Designing a minibinder against a viral NFACT RNA-binding domain

This site posed a problem of mixed chemistry. A binder had to cover an aromatic ring and a proline on a stretch of strand and loop, while also accommodating long, positively charged side chains on the helical surface nearby. The target was an NFACT RNA-binding domain-containing protein from a viral metagenome, possibly just one domain of it, and the binder was a helical miniprotein of 92 residues. Nothing was measured in the lab: every structure was predicted, and each effect was judged by how a model scored the interface.

Target sequence: MITKNIFVPAVSREIEFYIGENAQDNFDMIDMCKPIDIWFHLHNTSSCHVIANMPGDQNYNRRQISKIIIQGAQCCKEHSKLRSSKDVEIIYTRLTNITKTHVIGQVNARESKIMTI

Starting binder: QSWKDLSLKEFLLALQAAEDYVLDAVDEAKAAGDTSPATIKRVRTNAFDTYIRKSGLGSPQEVARAVAELPESQRIQYDPDFLEMLERRAKQ

Folding the sequences together gives this model.
């Protein structure tokens, strides 16, 4: 598991991102993170999971949240086999919408959204 | 000039404030019924120039050029239409 701190100007602070290095990490990350945290994965292809640690003591507006989401999506792409590709689709959702499956590292994501970067 | 005295973190904060100002100006124009693409492009450029001059950061063109020198990882966090406007402004 890799931890990255990225300064996000829109929220005037560093935001912490967790990056899974294997299937067990991906499940462990879900257990240690909050329902409001945001989960990222490449759309329709194998990749690491990324989770943005959302500050629970702040009510960010939509513009501020979107700036954190962009950084999480970029994290996911940079640690993937598609890091040098154009127009990579990243799927993301809140952890409250993630359920683990019986296959370690595999999840079901509800109400997910797609960002292309 | 004055943007040259800023740390990277300070510059990114100033750029975020400029983006917020520009997006607010675009929202106001749309609320007033000005939705043509040409009008919205002009609103972005005028708002950016106004903010940068008022803030004392330097010339709008110099600030736009400084953004073009940022790594992609830093630029990607800004609105695509804002970045496109900056690219045009940097060439003027």
């Amino acid at each position: 598991m890799i931890t990255k701190n990225i300064f996000v100007p829109a929220v005037s602070r560093e935001i912490e991102f967790y990056i899974g290095e294997n299937a067990q990490d991906n499940f462990d990350m879900i257990d240690m993170c909050k329902p409001i945290d945001i989960w990222f994965h490449l759309h329709n292809t194998s990749s690491c999971h990324v989770i943005a640690n959302m500050p629970g003591d702040q009510n960010y507006n939509r513009r501020q949240i979107s700036k954190i989401i962009i950084q999480g999506a970029q994290c996911c792409k940079e640690h993937s086999k598609l890091r040098s590709s154009k127009d990579v689709e990243i799927i993301y959702t809140r952890l409250t919408n993630i359920t683990k499956t019986h296959v370690i590292g595999q999840v079901n994501a509800r109400e997910s959204k797609i960002m292309t970067i | 000039q004055s943007w040259k005295d800023l740390s990277l973190k300070e510059f990114l904060l100033a750029l975020q404030a400029a983006e917020d100002y520009v997006l607010d100006a675009v929202d106001e124009a749309k609320a007033a019924g000005d939705t043509s693409p040409a009008t919205i492009k002009r609103v972005r450029t005028n708002a950016f120039d106004t903010y940068i001059r008022k803030s004392g950061l330097g010339s709008p063109q110099e600030v736009a050029r400084a953004v073009a020198e940022l790594p992609e990882s830093q630029r990607i966090q800004y609105d695509p239409d804002f970045l496109e406007m900056l690219e045009r402004r940097a060439k003027q």

In the starting model, the binder's first helix made most of the contacts. Its K9, L12, L13 and Q16 covered the patch formed by target F7, P9, A10 and S12. Further along, binder E19 formed a salt bridge with target K67, while L23 lay against target R63 and D24 and D27 paired with its charge. From the binder's fourth helix, I76 rested on target I70, and Q77 touched target P9 and made a backbone hydrogen bond with target K67. All mutations below were in the binder, and each step was built on and compared with the running best.

The first step, K9V+L12M, was predicted to weaken binding greatly. Binder K9 had lain against target F7 and L12 against target P9, but the mutant could not be placed reliably on the target. Valine lacks lysine's reach and methionine is more flexible than leucine, so either could have loosened the cover over this patch.

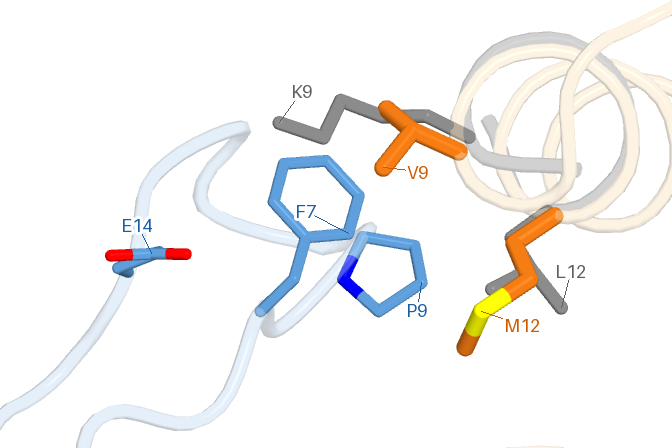
K9V+L12M near target F7, P9 and E14, with old side chains in gray, new ones in orange and target residues in blue. The close-ups each come from a single predicted structure, whose polar contacts are dashed; the text goes by what most predictions agree on, which may be fewer bonds.

K9R on its own left the score essentially unchanged. The arginine kept the contact with target F7 and added a salt bridge to target E14, a strand residue. An exposed ion pair competes with water, which may be why it brought no clear gain. The starting design remained the running best.

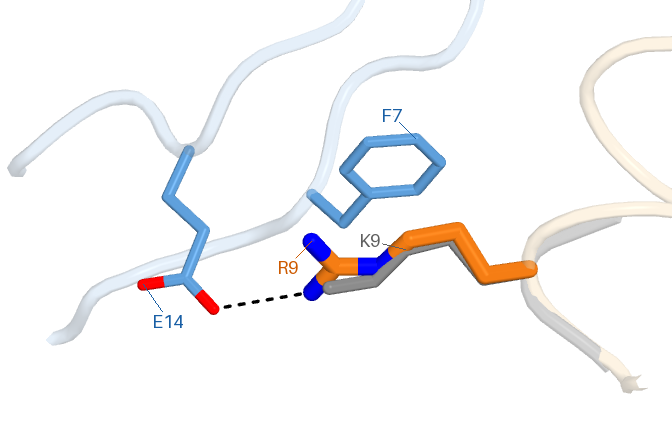
K9R beside target F7 and E14.

Next came L13S+Y78F, which was inferior by the score. Binder L13 had nestled against target F7, P9 and S12, whereas the small, polar serine only grazed F7 and P9. In a binder loop, Y78 had brushed target P9 and K67, and phenylalanine brushed only K67. Lost nonpolar cover at position 13 was the likelier cause, although the pair did not isolate it.

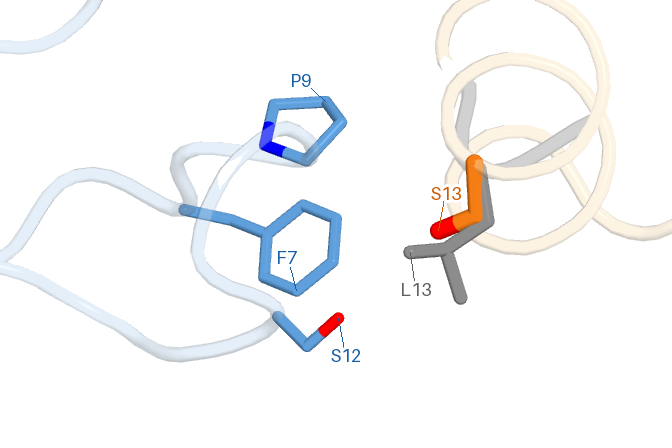
L13S with target F7, P9 and S12.

K9R+L13I was predicted to strengthen binding. Binder R9 again lay on target F7 and bridged to E14, and I13 sat against target F7 and P9 without leucine's contact to S12. Elsewhere, binder I76 lost its contact with target I70. Since K9R alone had been neutral, the gain probably came from isoleucine, by itself or together with the arginine. Its branch close to the backbone may have suited the patch better. Both mutations were carried forward.

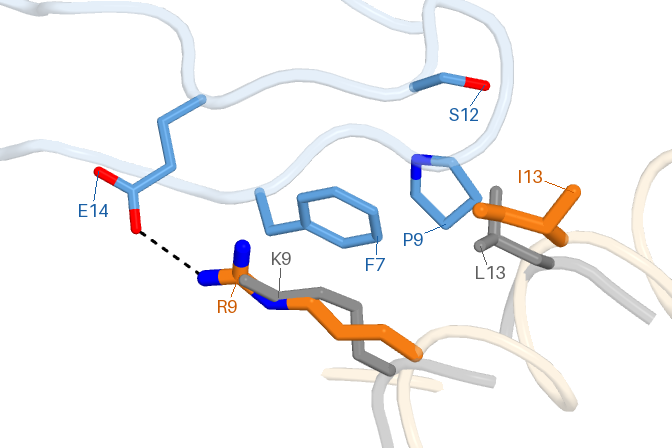
L13I+K9R among target F7, P9, S12 and E14.

The following step, L8R+Q77A, was superior by the score, and both mutations joined the running best. Position 8, in the first helix, had no lasting contact with the target as either residue. Binder A77 kept both the contact with target P9 and the backbone hydrogen bond with K67, so the glutamine amide was needed for neither. Alanine favors helices and arginine suits exposed positions, but the contacts did not reveal which change helped.

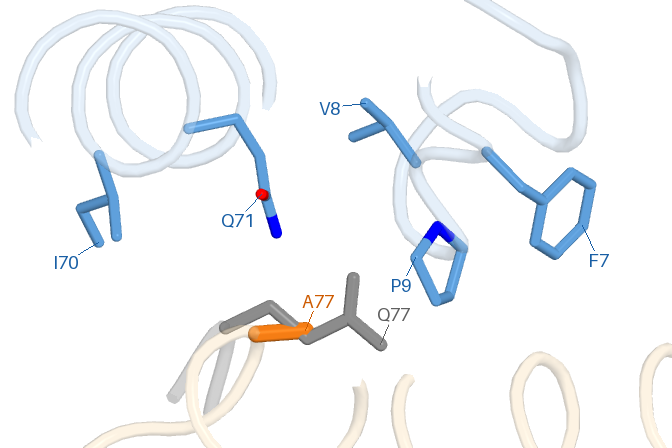
Q77A with target F7, V8, P9, I70 and Q71.

With L12D+E19D, predicted binding weakened sharply, and the model no longer found a convincing complex. Aspartate at binder position 12 put a charge where leucine had covered the nonpolar ring of target P9. At position 19 it kept the charge but shortened the side chain that had reached target K67. Aspartate is also a poor helix former, so both changes were plausible culprits.

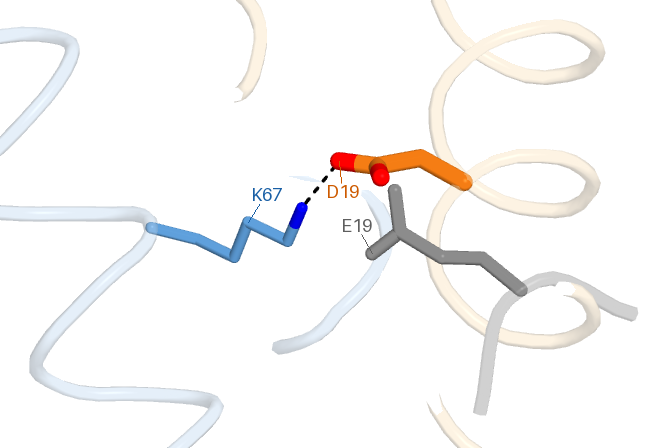
E19D next to target K67.

S2R+I76A was far inferior by the score. Binder S2 sat in a loop with no stable target contact, while I76 had by then settled against Q74 on a target helix. The mutant had no dependable binding arrangement. Removing most of the side chain at position 76 seemed the more direct explanation, though the arginine could not be excluded.

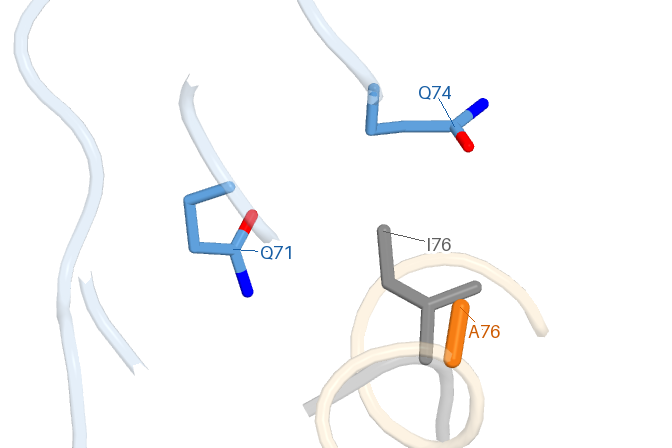
I76A near target Q71 and Q74, with the variant laid onto the earlier design's pose.

K54Q was predicted to strengthen binding and became part of the running best. This position lay in the binder's second helix, and neither lysine nor glutamine engaged the target consistently. Removing a positive charge might have helped indirectly against a site bearing arginine and lysine, but no contact accounted for the gain.

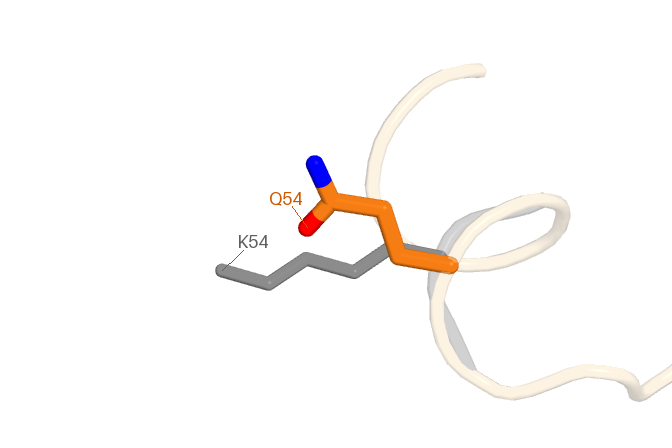
K54Q, with no target residue close enough to be drawn.

The score rated D24S+I76L as far inferior. Serine gave up the salt bridge between binder D24 and target R63, and the neighboring L23 and D27 lost their hold on that arginine too. Binder L76 still rested on target Q74. The pattern suggested that D24 anchored a whole cluster around R63, although the different shape of leucine may also have cost something.

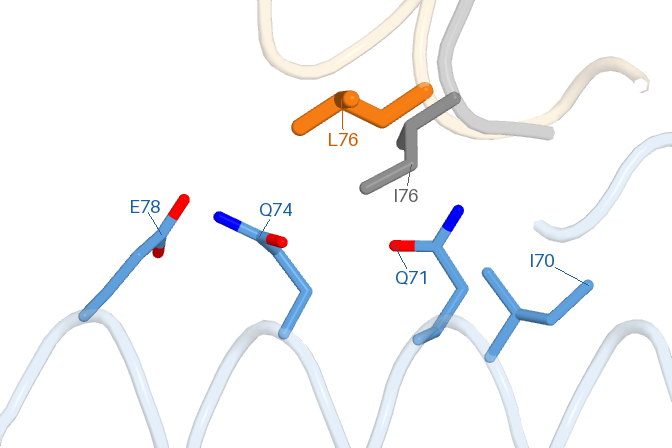
I76L with target I70, Q71, Q74 and E78.

D20N+Y78F made no appreciable difference to predicted binding. In the running best, binder D20 also formed a salt bridge with target R63, and asparagine replaced this with a backbone hydrogen bond. Binder F78 brushed target P9 and K67 just as tyrosine had, and D79 gained a salt bridge with target K67. The new pairing may have offset the lost one. Neither mutation was kept.

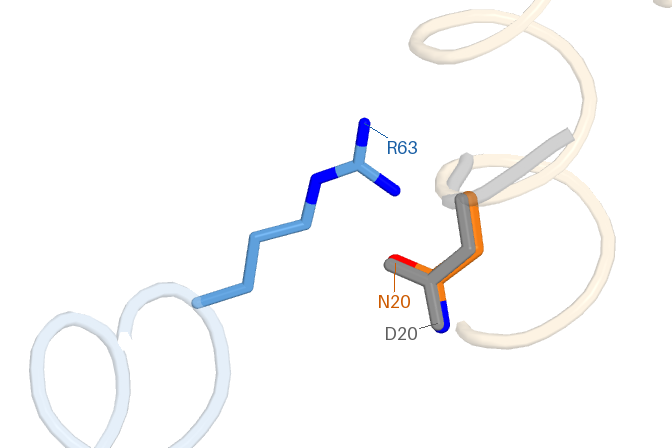
D20N beside target R63.

I76V, tried alone, was predicted to weaken binding. Valine still touched target Q74, but it is one carbon smaller than isoleucine and presumably filled the space less well. This step showed that the side chain at binder position 76 mattered in its own right, even when the contact partner stayed the same.

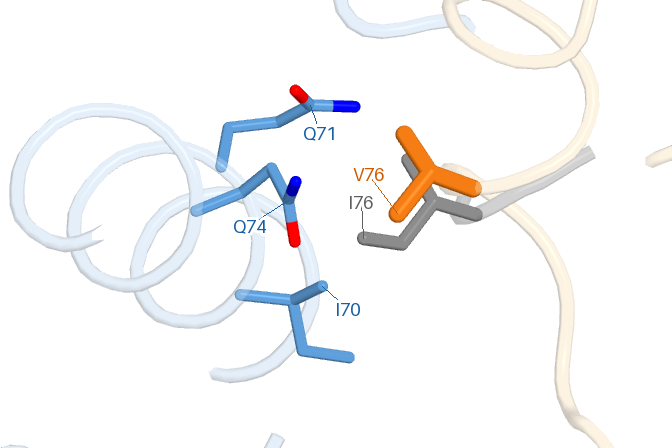
I76V facing target I70, Q71 and Q74.

K4E+D20N came out about level with the running best and was set aside. Binder position 4, in a loop, made no regular target contact with either charge. This time N20 only skimmed target R63, so the salt bridge from D20 again looked dispensable, perhaps because binder D24 and D27 offered the same charge nearby.

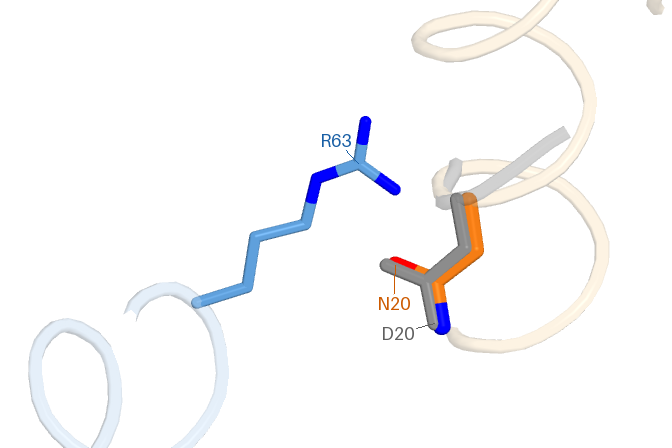
D20N and target R63.

For L12Q+D79S, the prediction was much weaker binding, with no trustworthy placement of the binder. Binder L12 had been wedged against target F7 and P9, whereas D79, in a loop, had only light contact with target K67. Putting a polar amide against two nonpolar rings was the likelier problem, in keeping with the earlier steps that replaced L12.

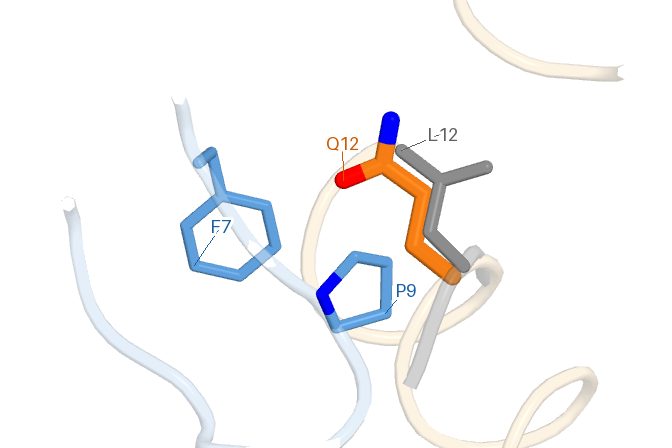
L12Q at target F7 and P9, with the variant overlaid on the earlier design's pose.

I13G+D20Q was also far inferior by the score, and the model could not settle on a complex. Binder I13 had been lying against target F7 and S12, and D20 had paired with target R63. Glycine removes the side chain entirely and tends to destabilize a helix. Because losing the charge at position 20 had been tolerated with asparagine, suspicion fell mainly on the glycine.

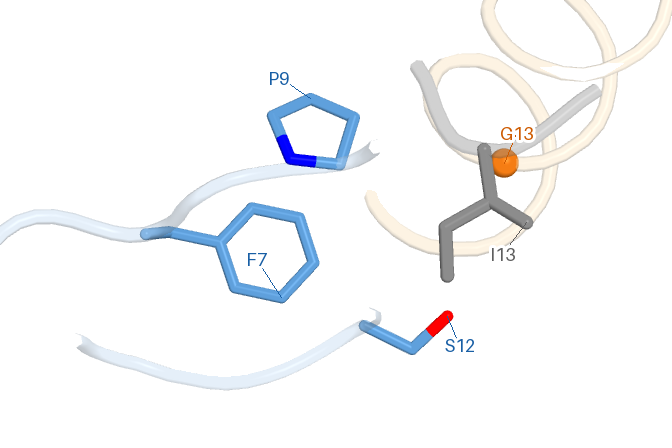
I13G near target F7, P9 and S12, with the variant superimposed on the earlier design's pose.

R53E left predicted binding about where it was and was not carried forward. Neither residue at this position in the binder's second helix held a contact with the target. A charge reversal right beside position 54 thus did little, which argued against overall charge as the explanation for K54Q.

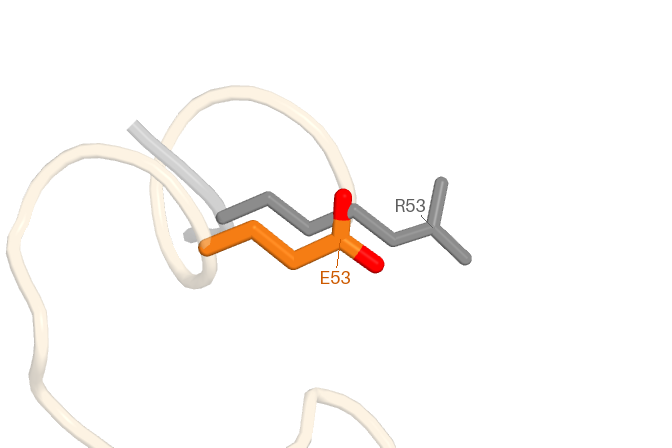
R53E, with no target residue near enough to be shown.

R9I+D79R was predicted to weaken binding severely, leaving no reliable model of the complex. Binder R9 had lain along target F7 and E14 and paired with the glutamate, a combination that the shorter, uncharged isoleucine could not offer. Arginine at binder position 79 also brought a positive charge near target K67. Either change could have been responsible.

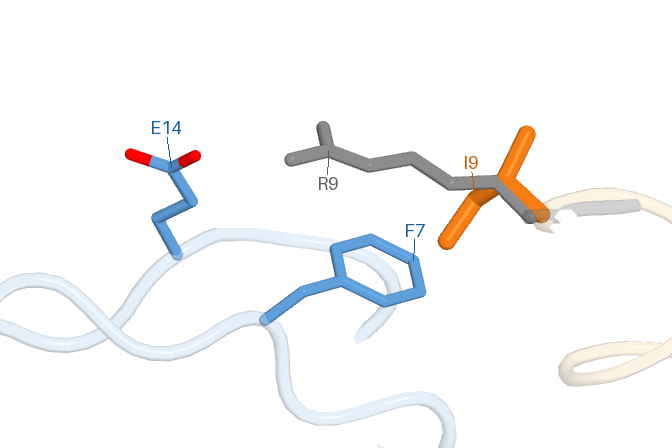
R9I by target F7 and E14, with the variant placed on the earlier design's pose.

D24Y+Y78F was far inferior by the score. The tyrosine at binder position 24 made no sustained target contact, and D27 again lost its salt bridge with target R63. Binder E19 picked up R63, and D79 paired with both R63 and K67, but these new bridges did not make up the loss. Binder F78 still just brushed target P9 and K67, and Y78F had been tolerated alongside D20N, so the loss of D24 was the probable cause.

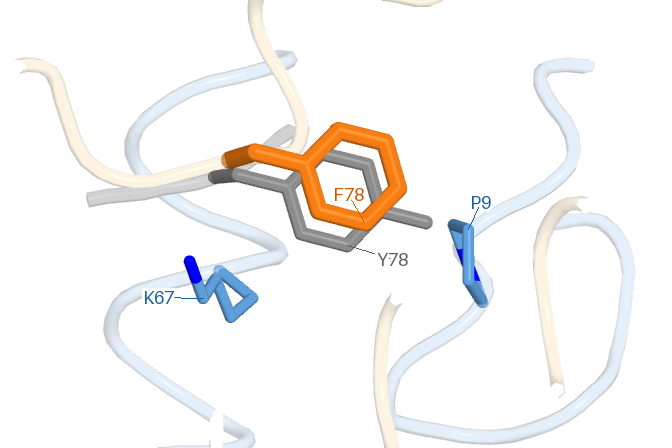
Y78F with target P9 and K67.

The best design overall was the one reached at the K54Q step, carrying L8R+K9R+L13I+K54Q+Q77A. It was far superior to the start by the score, and its interface was predicted with confidence.

Final binder: QSWKDLSRREFLIALQAAEDYVLDAVDEAKAAGDTSPATIKRVRTNAFDTYIRQSGLGSPQEVARAVAELPESQRIAYDPDFLEMLERRAKQ

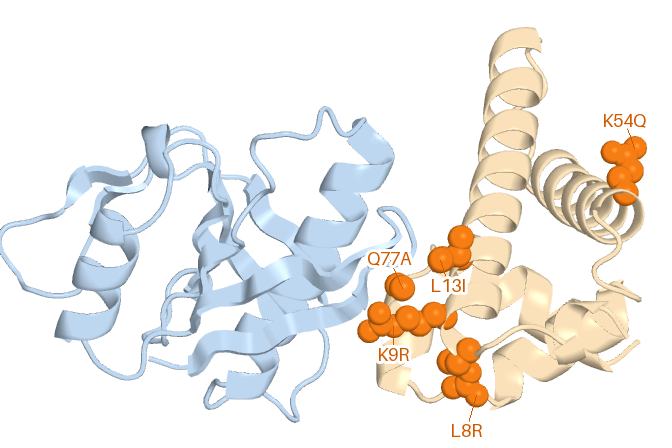
The whole final complex, with the target in pale blue, the binder in pale orange and the side chains that differ from the start as orange spheres.

The predictions favored nonpolar cover over target F7 and P9, with leucine at binder position 12 and isoleucine at 13, flanked by Q16 over target P9 and A10. Position 9 suited a long, positively charged side chain that could lie on target F7, with arginine also reaching E14. Target R63 and K67 called for acidic partners: D24 appeared central to holding R63, supported by L23 and D27, while E19 met K67 and the charge at position 20 seemed optional. In the binder's fourth helix, isoleucine was preferred at 76 against target Q74, and alanine sufficed at 77. Away from the target, the model preferred glutamine at 54 for unclear reasons.

The changes to avoid were shrinking position 76, removing the acid at 24, replacing L12, making position 13 tiny or polar, and putting a short, branched residue at 9. Only the first of these was tested alone, so the others remained inferences from paired mutations.